Student: The target is the cytochrome b5 heme-binding domain-containing protein from Saccharomycetales: MVDLTVIQNYYRSISSSPSHYISYLNVFLAIFSVYLMYRIVFPPTSPNGQVLNAQQQAKQNPQPVVYTKFTPTTLQPFNGIVEERVLMAVKGKVYDVSAGRSFYGPGGPYSNFAGRDASRGLAKGSFDEEMLTPIDGPMDTLQDLNADEIQALNDWEQHFAGKYLLCGELVEQL

The starting minibinder is: SEEELLEALERFADAMSKLRSGSGGDPREVKKYGREAMIIADSLDDNPELANRAARYAFREYRKVA

The predicted pose of the binder on its target:
């Protein structure tokens, strides 16, 4: 309730400011975030071996990785709704992105690509339905991507390879 | 980290401001920094709600430019 009044005044101040107010906002947020992280995250939590052990144990027990060939049809159920695992194909490789369920699972900003080939959408920076290749048609060849779009796709692939488990490949037919 | 995400959003916002103002903005730079912000947000394991909000913001603003 009280926060609405503060938020409204803040928005009005930002709206009436010169074009460089974004820079002032960014500096304020950076300073405030550092203060909060120092008070809340770094001193009491980072050196705590007990907390780190629990997190390390959870990460040390990932779900078993079974390298599997998927077709667009057999990949589709892994959208966090039909199957609980969330899988996504990038450059023909299928990654288990269940650890990123807040992004790729139901309600996430990237949920349109759960259980689908995300390559075109990641390359073009769009999550519109037109970026999705119909599951009953041929796979997207991506032959029309320009150099910038290929670089974008490669940046995403490197991220997925570094964070998520490679669990298979996407093929036209088994 | 949250600090890395905020720095990435700063670079994205600066690039967007240059493009919107016509002060020598480069759409490729906006796309690059937007993508970097989205990737860093996906890497933020210890505050998934902040990461989700940042990713939604970056994606929404990126579409306005792209």
């Amino acid at each position: 309730m009280v926060d609405l009044t503060v938020i409204q005044n803040y928005y009005r101040s930002i709206s009436s400011s010169p074009s460089h107010y974004i820079s002032y906002l960014n500096v304020f947020l950076a300073i405030f975030s550092v203060y909060l992280m120092y008070r809340i995250v770094f001193p009491p939590t980072s050196p705590n071996g007990q907390v780190l052990n629990a997190q390390q144990q959870a990460k040390q027990n990932p779900q078993p990785v079974v390298y599997t060939k998927f077709t667009p049809t057999t990949l589709q159920p892994f959208n966090g709704i039909v199957e609980e695992r969330v899988l996504m194909a990038v450059k023909g490789k299928v990654y288990d992105v269940s650890a990123g369920r807040s992004f790729y699972g139901p309600g996430g900003p990237y949920s349109n690509f759960a259980g689908r080939d995300a390559s075109r959408g990641l390359a073009k920076g769009s999550f519109d339905e037109e970026m999705l290749t119909p599951i009953d048609g041929p796979m997207d060849t991506l032959q029309d991507l320009n150099a910038d779009e290929i670089q974008a796709l490669n940046d995403w692939e490197q991220h997925f390879a570094g964070k998520y488990l490679l669990c298979g490949e996407l093929v036209e037919q088994l | 980290s949250e600090e890395e995400l905020l720095e990435a959003l700063e670079r994205f916002a600066d690039a967007m401001s240059k493009l919107r103002s016509g002060s020598g903005g480069d759409p490729r730079e906006v796309k690059k920094y937007g993508r970097e912000a989205m990737i860093i947000a996906d890497s933020l394991d210890d505050n998934p709600e902040l990461a989700n909000r940042a990713a939604r913001y970056a994606f929404r603003e990126y579409r306005k430019v792209a």

Tutor: Every structure and outcome here is a computed prediction, with nothing measured in a lab.

Student: Imagine two binder substitutions, R to W at position 35 in helix 2 and A to Y at position 55 in helix 3. How would affinity compare?

Tutor: The starting binder has no reliable placement, so neither old residue has assignable contacts. Predicted affinity is lower. The variant cannot be placed either, leaving the cause unclear, and the start remains the incumbent, our best so far.

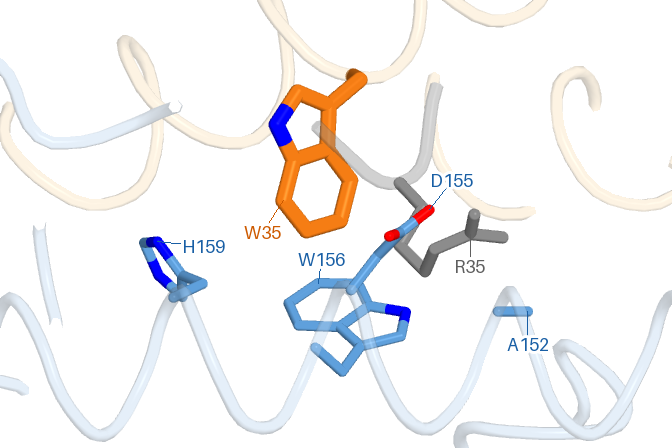
R to W at position 35 is shown with target A152, D155, W156 and H159, with the old side chain gray, the new one orange and the target blue. Each close-up shows one of several predicted models, with close polar atoms joined by dashes; only those that persist from model to model count as bonds in the text.

Student: Does R to F at position 35, alone, outperform the incumbent?

Tutor: Again the arginine has no known partners. The variant is predicted to underperform, and its position is too uncertain to show why.

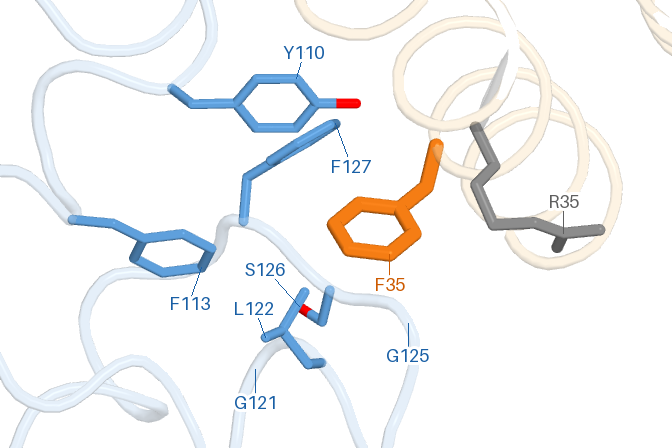
R to F at position 35 is shown with target Y110, L122 and F127.

Student: What is expected from G to Y at position 34 in helix 2?

Tutor: The glycine's contacts are unknown. Predicted binding improves. Binder Y34 rests against target G125 and hydrogen-bonds to its backbone. Tyrosine probably offers a foothold that glycine cannot, and may steady the helix. This variant becomes the incumbent.

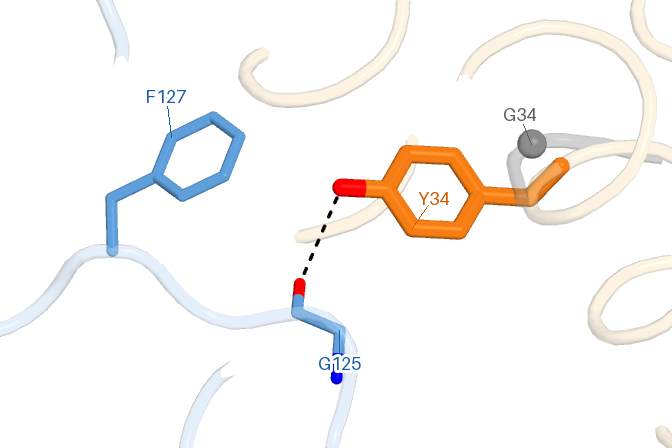
G to Y at position 34 is shown with target G125 and F127.

Student: How would affinity compare with F to Y at position 59 in helix 3?

Tutor: The phenylalanine lies against target S126 and F127. Predicted affinity is roughly unchanged. In a shifted pose, the tyrosine still meets target F127 and hydrogen-bonds to its backbone and to target D128. Those bonds may only repay the cost of shedding water. The incumbent stays.

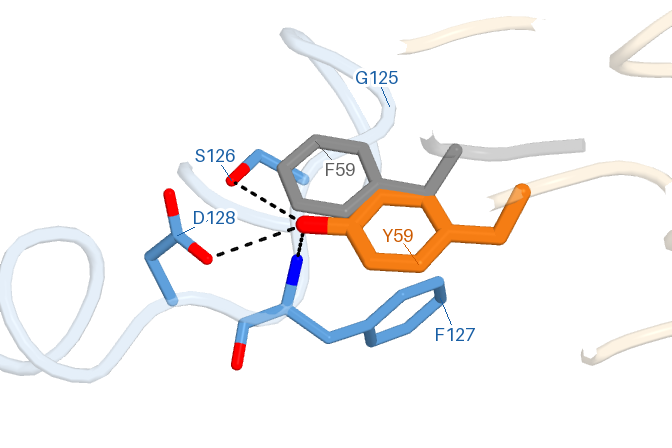
F to Y at position 59 is shown with target S126, F127 and D128.

Student: Does I to W at position 39, with D to K at position 46, beat the incumbent?

Tutor: Binder I39, in helix 2, touches target D155, W156 and H159, while the loop aspartate forms a salt bridge with target R39. The variant is predicted to do far worse, with no dependable pose. Tryptophan may crowd the site, or lysine may repel the arginine, but the effects cannot be separated.

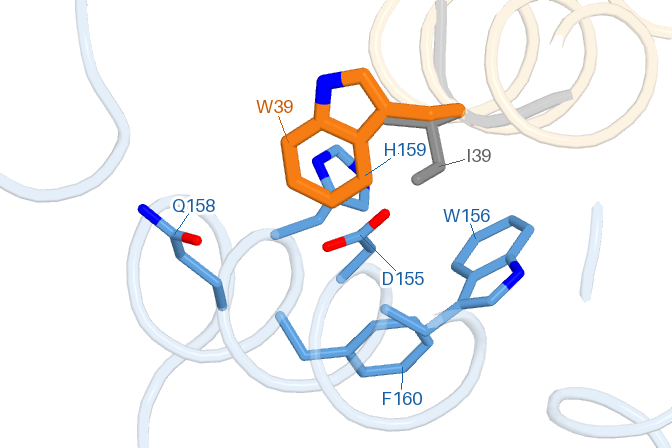
I to W at position 39 is overlaid on the earlier pose with target D155, W156 and H159.

Student: What is the outlook for D to L at position 42 in helix 2?

Tutor: The aspartate sits against target F103, Y104 and H159, hydrogen-bonds to Y104, H159 and Y164, and has a backbone hydrogen bond with target K163. Binding is expected to be severely impaired. The binder no longer settles into place, probably because leucine cannot sustain that polar network.

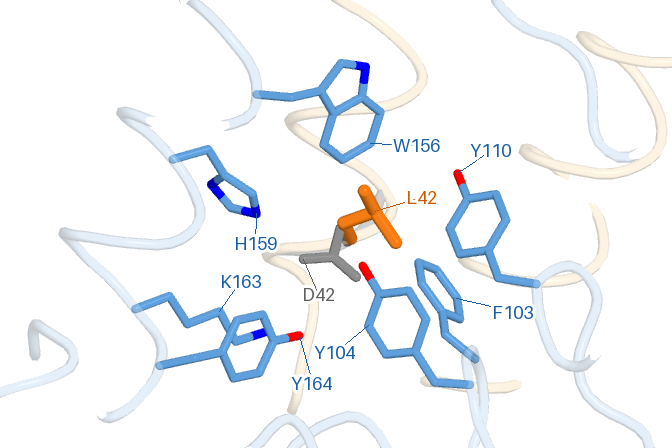
D to L at position 42 is overlaid on the earlier pose with target Y104, H159 and Y164.

Student: Imagine E to F at position 3 in helix 1, with D to Y at position 42. How does affinity compare?

Tutor: Binder E3 has no lasting contact, while D42 holds that same network. Predicted affinity is far lower, and the placement becomes uncertain. Tyrosine can hydrogen-bond but is bulky and uncharged, so it may suit the site poorly, though position 3 could contribute.

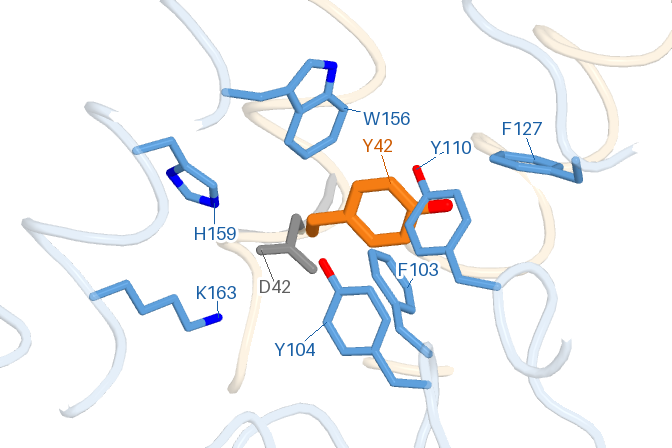
D to Y at position 42 is overlaid on the earlier pose with target F103, Y104 and H159.

Student: Does D to E at position 45, with A to M at position 51, outperform the incumbent?

Tutor: Binder D45, in a loop, hydrogen-bonds to target Q57 and pairs with K163. Binder A51, in helix 3, touches target F103. The variant is predicted to underperform badly and lacks a reliable pose. Both side chains grow, so either may exceed the available room.

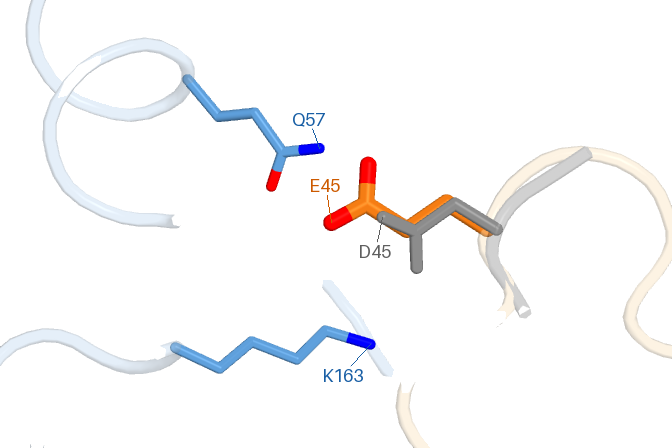
D to E at position 45 is overlaid on the earlier pose with target Q57 and K163.

Student: What is expected from S to E at position 17 in helix 1, with R to E at position 53 in helix 3?

Tutor: The serine just grazes target Y21, and the arginine has no consistent partner. Predicted binding is greatly improved. The pose moves, with binder E53 against target F28 and binder E17 making no lasting contact. Binder K31 gains a hydrogen bond to the target K124 backbone, while binder Y34 and M38 meet target F127 and F103, respectively. Binder Y34 leaves target G125, and binder R35 stops packing against target D155.

The added negative charge may favor this new seating, but neither substitution can take sole credit. Both join Y34 in the incumbent.

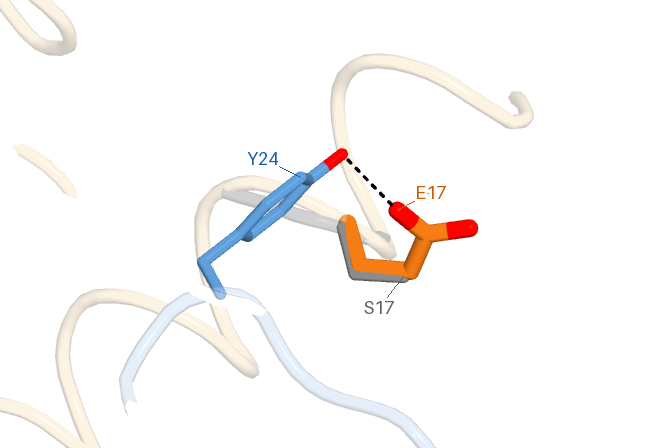
S to E at position 17 is shown with target Y24, the old binder overlaid on the new pose.

Student: How would affinity compare with E to D at position 2 and L to Q at position 9, both in helix 1?

Tutor: The glutamate has no regular partner, and the leucine touches target L25. Predicted affinity is far lower. The binder shifts, its D2 brushing target I40 and its Q9 meeting target F32. Despite new contacts elsewhere, binder N52 loses its hydrogen bond to target S102. Polar glutamine may suit this greasy surface poorly, though its effect is not isolated.

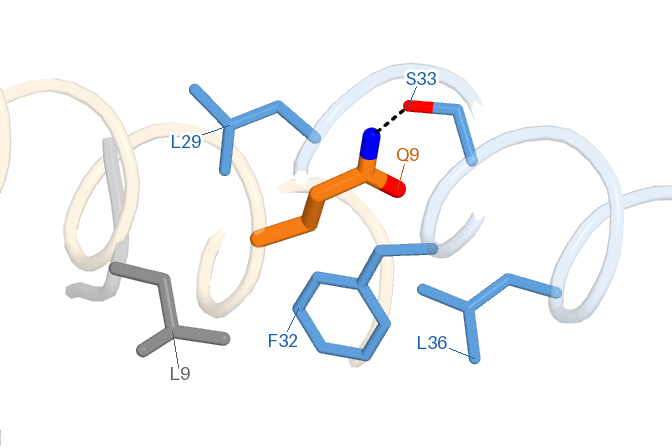
L to Q at position 9 is shown with target L29, F32 and L36, the old binder overlaid on the new pose.

Student: Does D to M at position 42, with R to V at position 63 in helix 3, beat the incumbent?

Tutor: The aspartate's network now includes a salt bridge to target K163, and the arginine leans on target F127. The variant is predicted to fall far short, with no settled pose. All three variants replacing binder D42 fare badly, suggesting that its small, charged group matters, although valine may add to this loss.

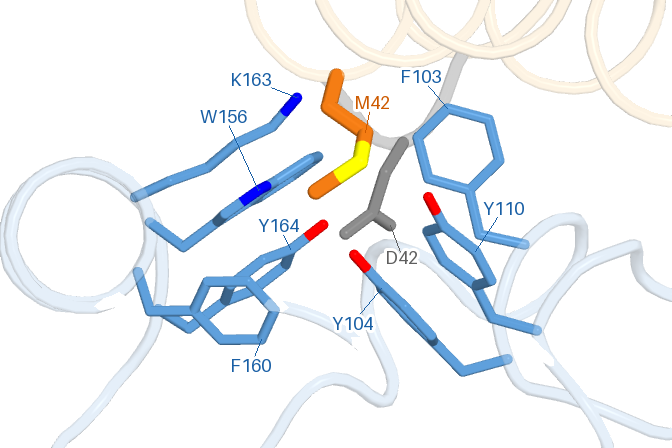
D to M at position 42 is shown with target Y104, K163 and Y164.

Student: What is the expected result of R to F at position 56 in helix 3?

Tutor: The arginine hydrogen-bonds to the backbone of target G107. Predicted binding improves, yet the phenylalanine has no persistent target contact. The pose shifts, bringing binder E2 and L5 against target F32 and giving that glutamate a salt bridge to target R39, while binder Y34 leaves target F127. The benefit therefore seems indirect. The incumbent takes on F56.

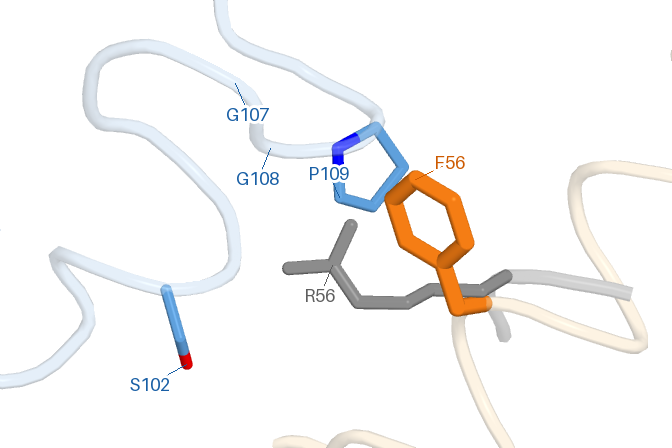
R to F at position 56 is shown with target S102, G107 and P109.

Student: Imagine only N to E at position 52 in helix 3. How does affinity compare?

Tutor: The asparagine hydrogen-bonds to target S102. Predicted affinity is far lower, and no trustworthy pose emerges. Glutamate is longer, charged and lacks a side-chain hydrogen-bond donor, any of which could spoil that contact.

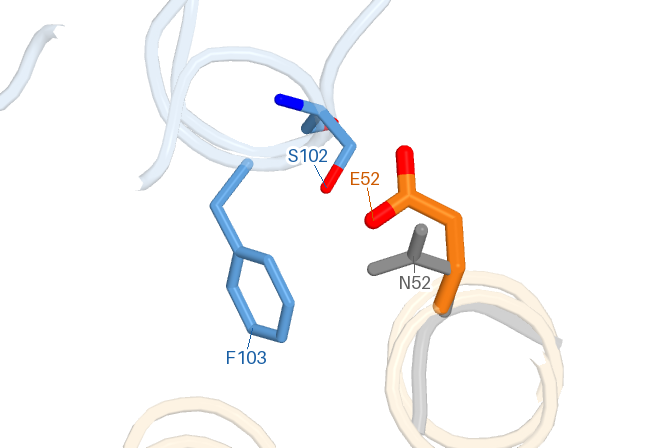
N to E at position 52 is overlaid on the earlier pose with target S102 and F103.

Student: Does F to Y at position 59, made on the current incumbent, outperform it?

Tutor: The phenylalanine now rests on target P109 and F127. No, predicted performance is on par. Tyrosine keeps both contacts, suggesting that the ring matters and the hydroxyl adds little. The incumbent keeps F59.

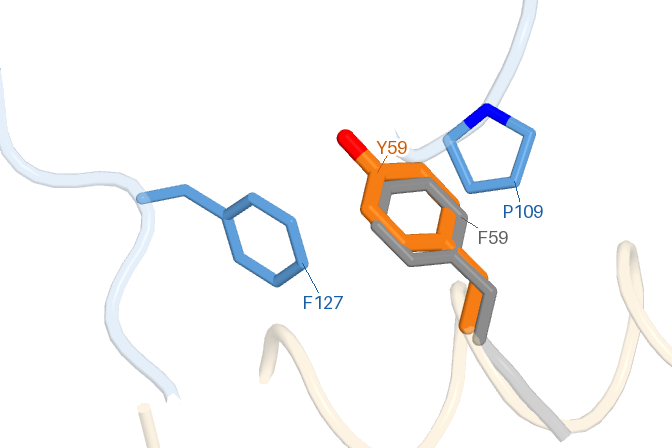
F to Y at position 59 is shown with target P109 and F127.

Student: What is expected from R to K at position 20 in helix 1, with A to L at position 54 in helix 3?

Tutor: The arginine lies against target Y21, and the alanine against target F28. Predicted binding is severely impaired, with no clear placement. Leucine could be too large here, but the lysine could also be responsible.

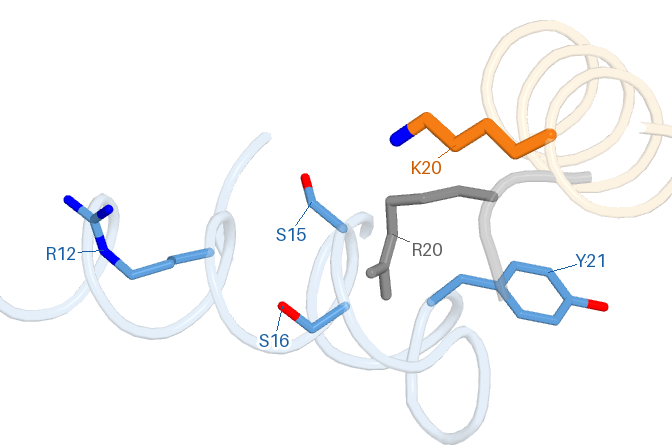
R to K at position 20 is shown with target R12, S16 and Y21.

Student: How would affinity compare with R to K at position 20 alone?

Tutor: The arginine again starts against target Y21. Predicted affinity is far lower, and the lysine finds no stable partner. This substitution suffices for a large loss, so the previous variant says little about leucine.

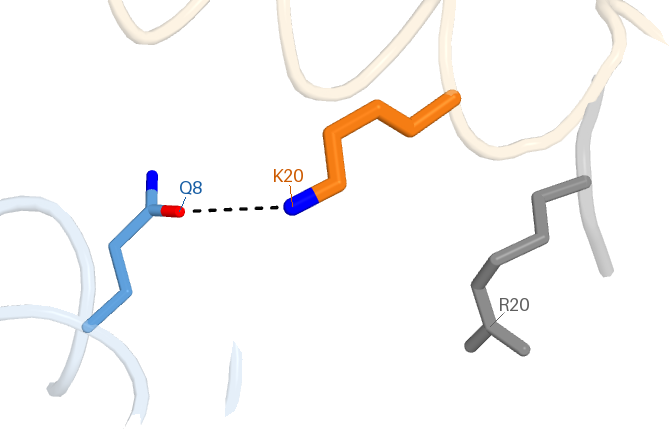
R to K at position 20 is shown with target Q8, the old binder overlaid on the new pose.

Student: Does R to A at position 20, replacing that same neighbor of target Y21, outperform the incumbent?

Tutor: No, it is predicted to be on par, so the incumbent stays. Alanine also loses the contact, which therefore appears dispensable. The contacts do not explain why lysine fares so much worse.

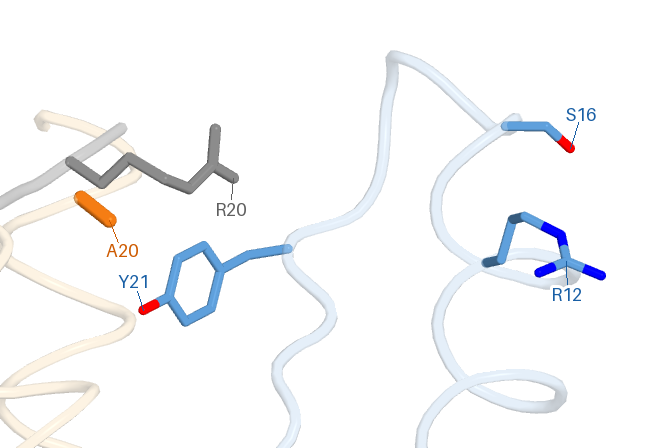
R to A at position 20 is shown with target R12, S16 and Y21.

Student: What is the outlook for R to M at position 35?

Tutor: The arginine lies along target A152 and W156 and forms a salt bridge with target D155. Binding is expected to be greatly impaired, and the pose becomes unreliable. The tryptophan and phenylalanine variants also lose ground, so positive charge may be what this site favors.

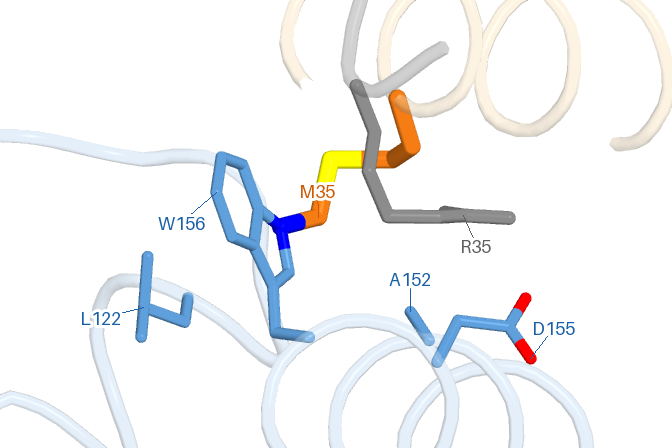
R to M at position 35 is shown with target A152, D155 and W156.

Student: Imagine E to A at position 2. How does affinity compare?

Tutor: The glutamate now touches target F32 and L36, hydrogen-bonds to target Y35 and pairs with target R39. Predicted affinity is lower. The alanine meets target I40, and binder Y34 regains target F127, but these apparently cannot replace the lost contacts. The incumbent stays.

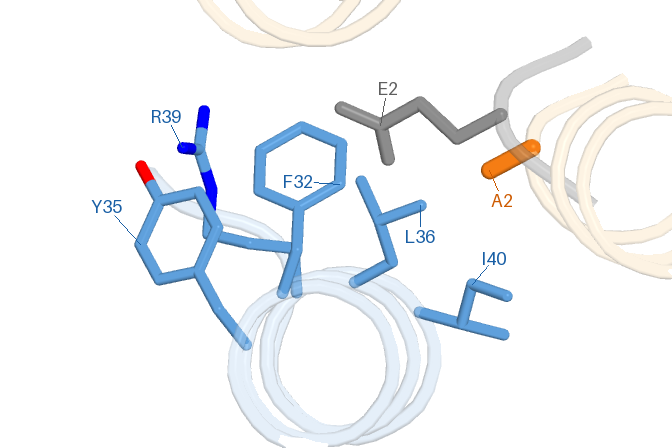
E to A at position 2 is shown with target F32, Y35, R39 and I40.

Student: Which design is best overall?

Tutor: It carries S to E at position 17, G to Y at position 34, R to E at position 53 and R to F at position 56. It has a confidently modelled interface and is predicted to bind far better than the start: SEEELLEALERFADAMEKLRSGSGGDPREVKKYYREAMIIADSLDDNPELANEAAFYAFREYRKVA

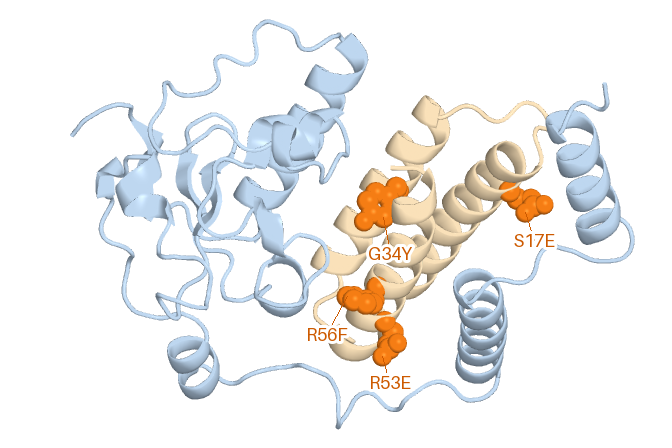
The final complex shows the target in pale blue and the binder in pale orange, with side chains that differ from the start as orange spheres.

Student: What does this target want from a binder?

Tutor: In helix 2, the predictions favor aspartate at position 42, bonding to target Y104, H159, K163 and Y164, and arginine at 35, beside target D155. Between them, the binder's hydrophobic M38 and I39 cover target W156.

In helix 3, they favor asparagine at 52 for target S102 and either phenylalanine or tyrosine at 59 for target P109 and F127. In helix 1, they favor glutamate at 2 for target Y35 and R39, while leucines at 5, 6 and 9 meet the greasy surface around target F32.

They also favor keeping binder Y34, F56 and the E17 and E53 pair, although only E53 ends up in steady contact, so shaping the fold or pose may matter too. They disfavor hydrophobic replacements at binder positions 35 and 42, glutamate at 52, lysine at 20 and alanine at 2. Larger residues at 39, 45 and 51, lysine at 46 and glutamine at 9 merit caution, though that evidence comes only from paired substitutions.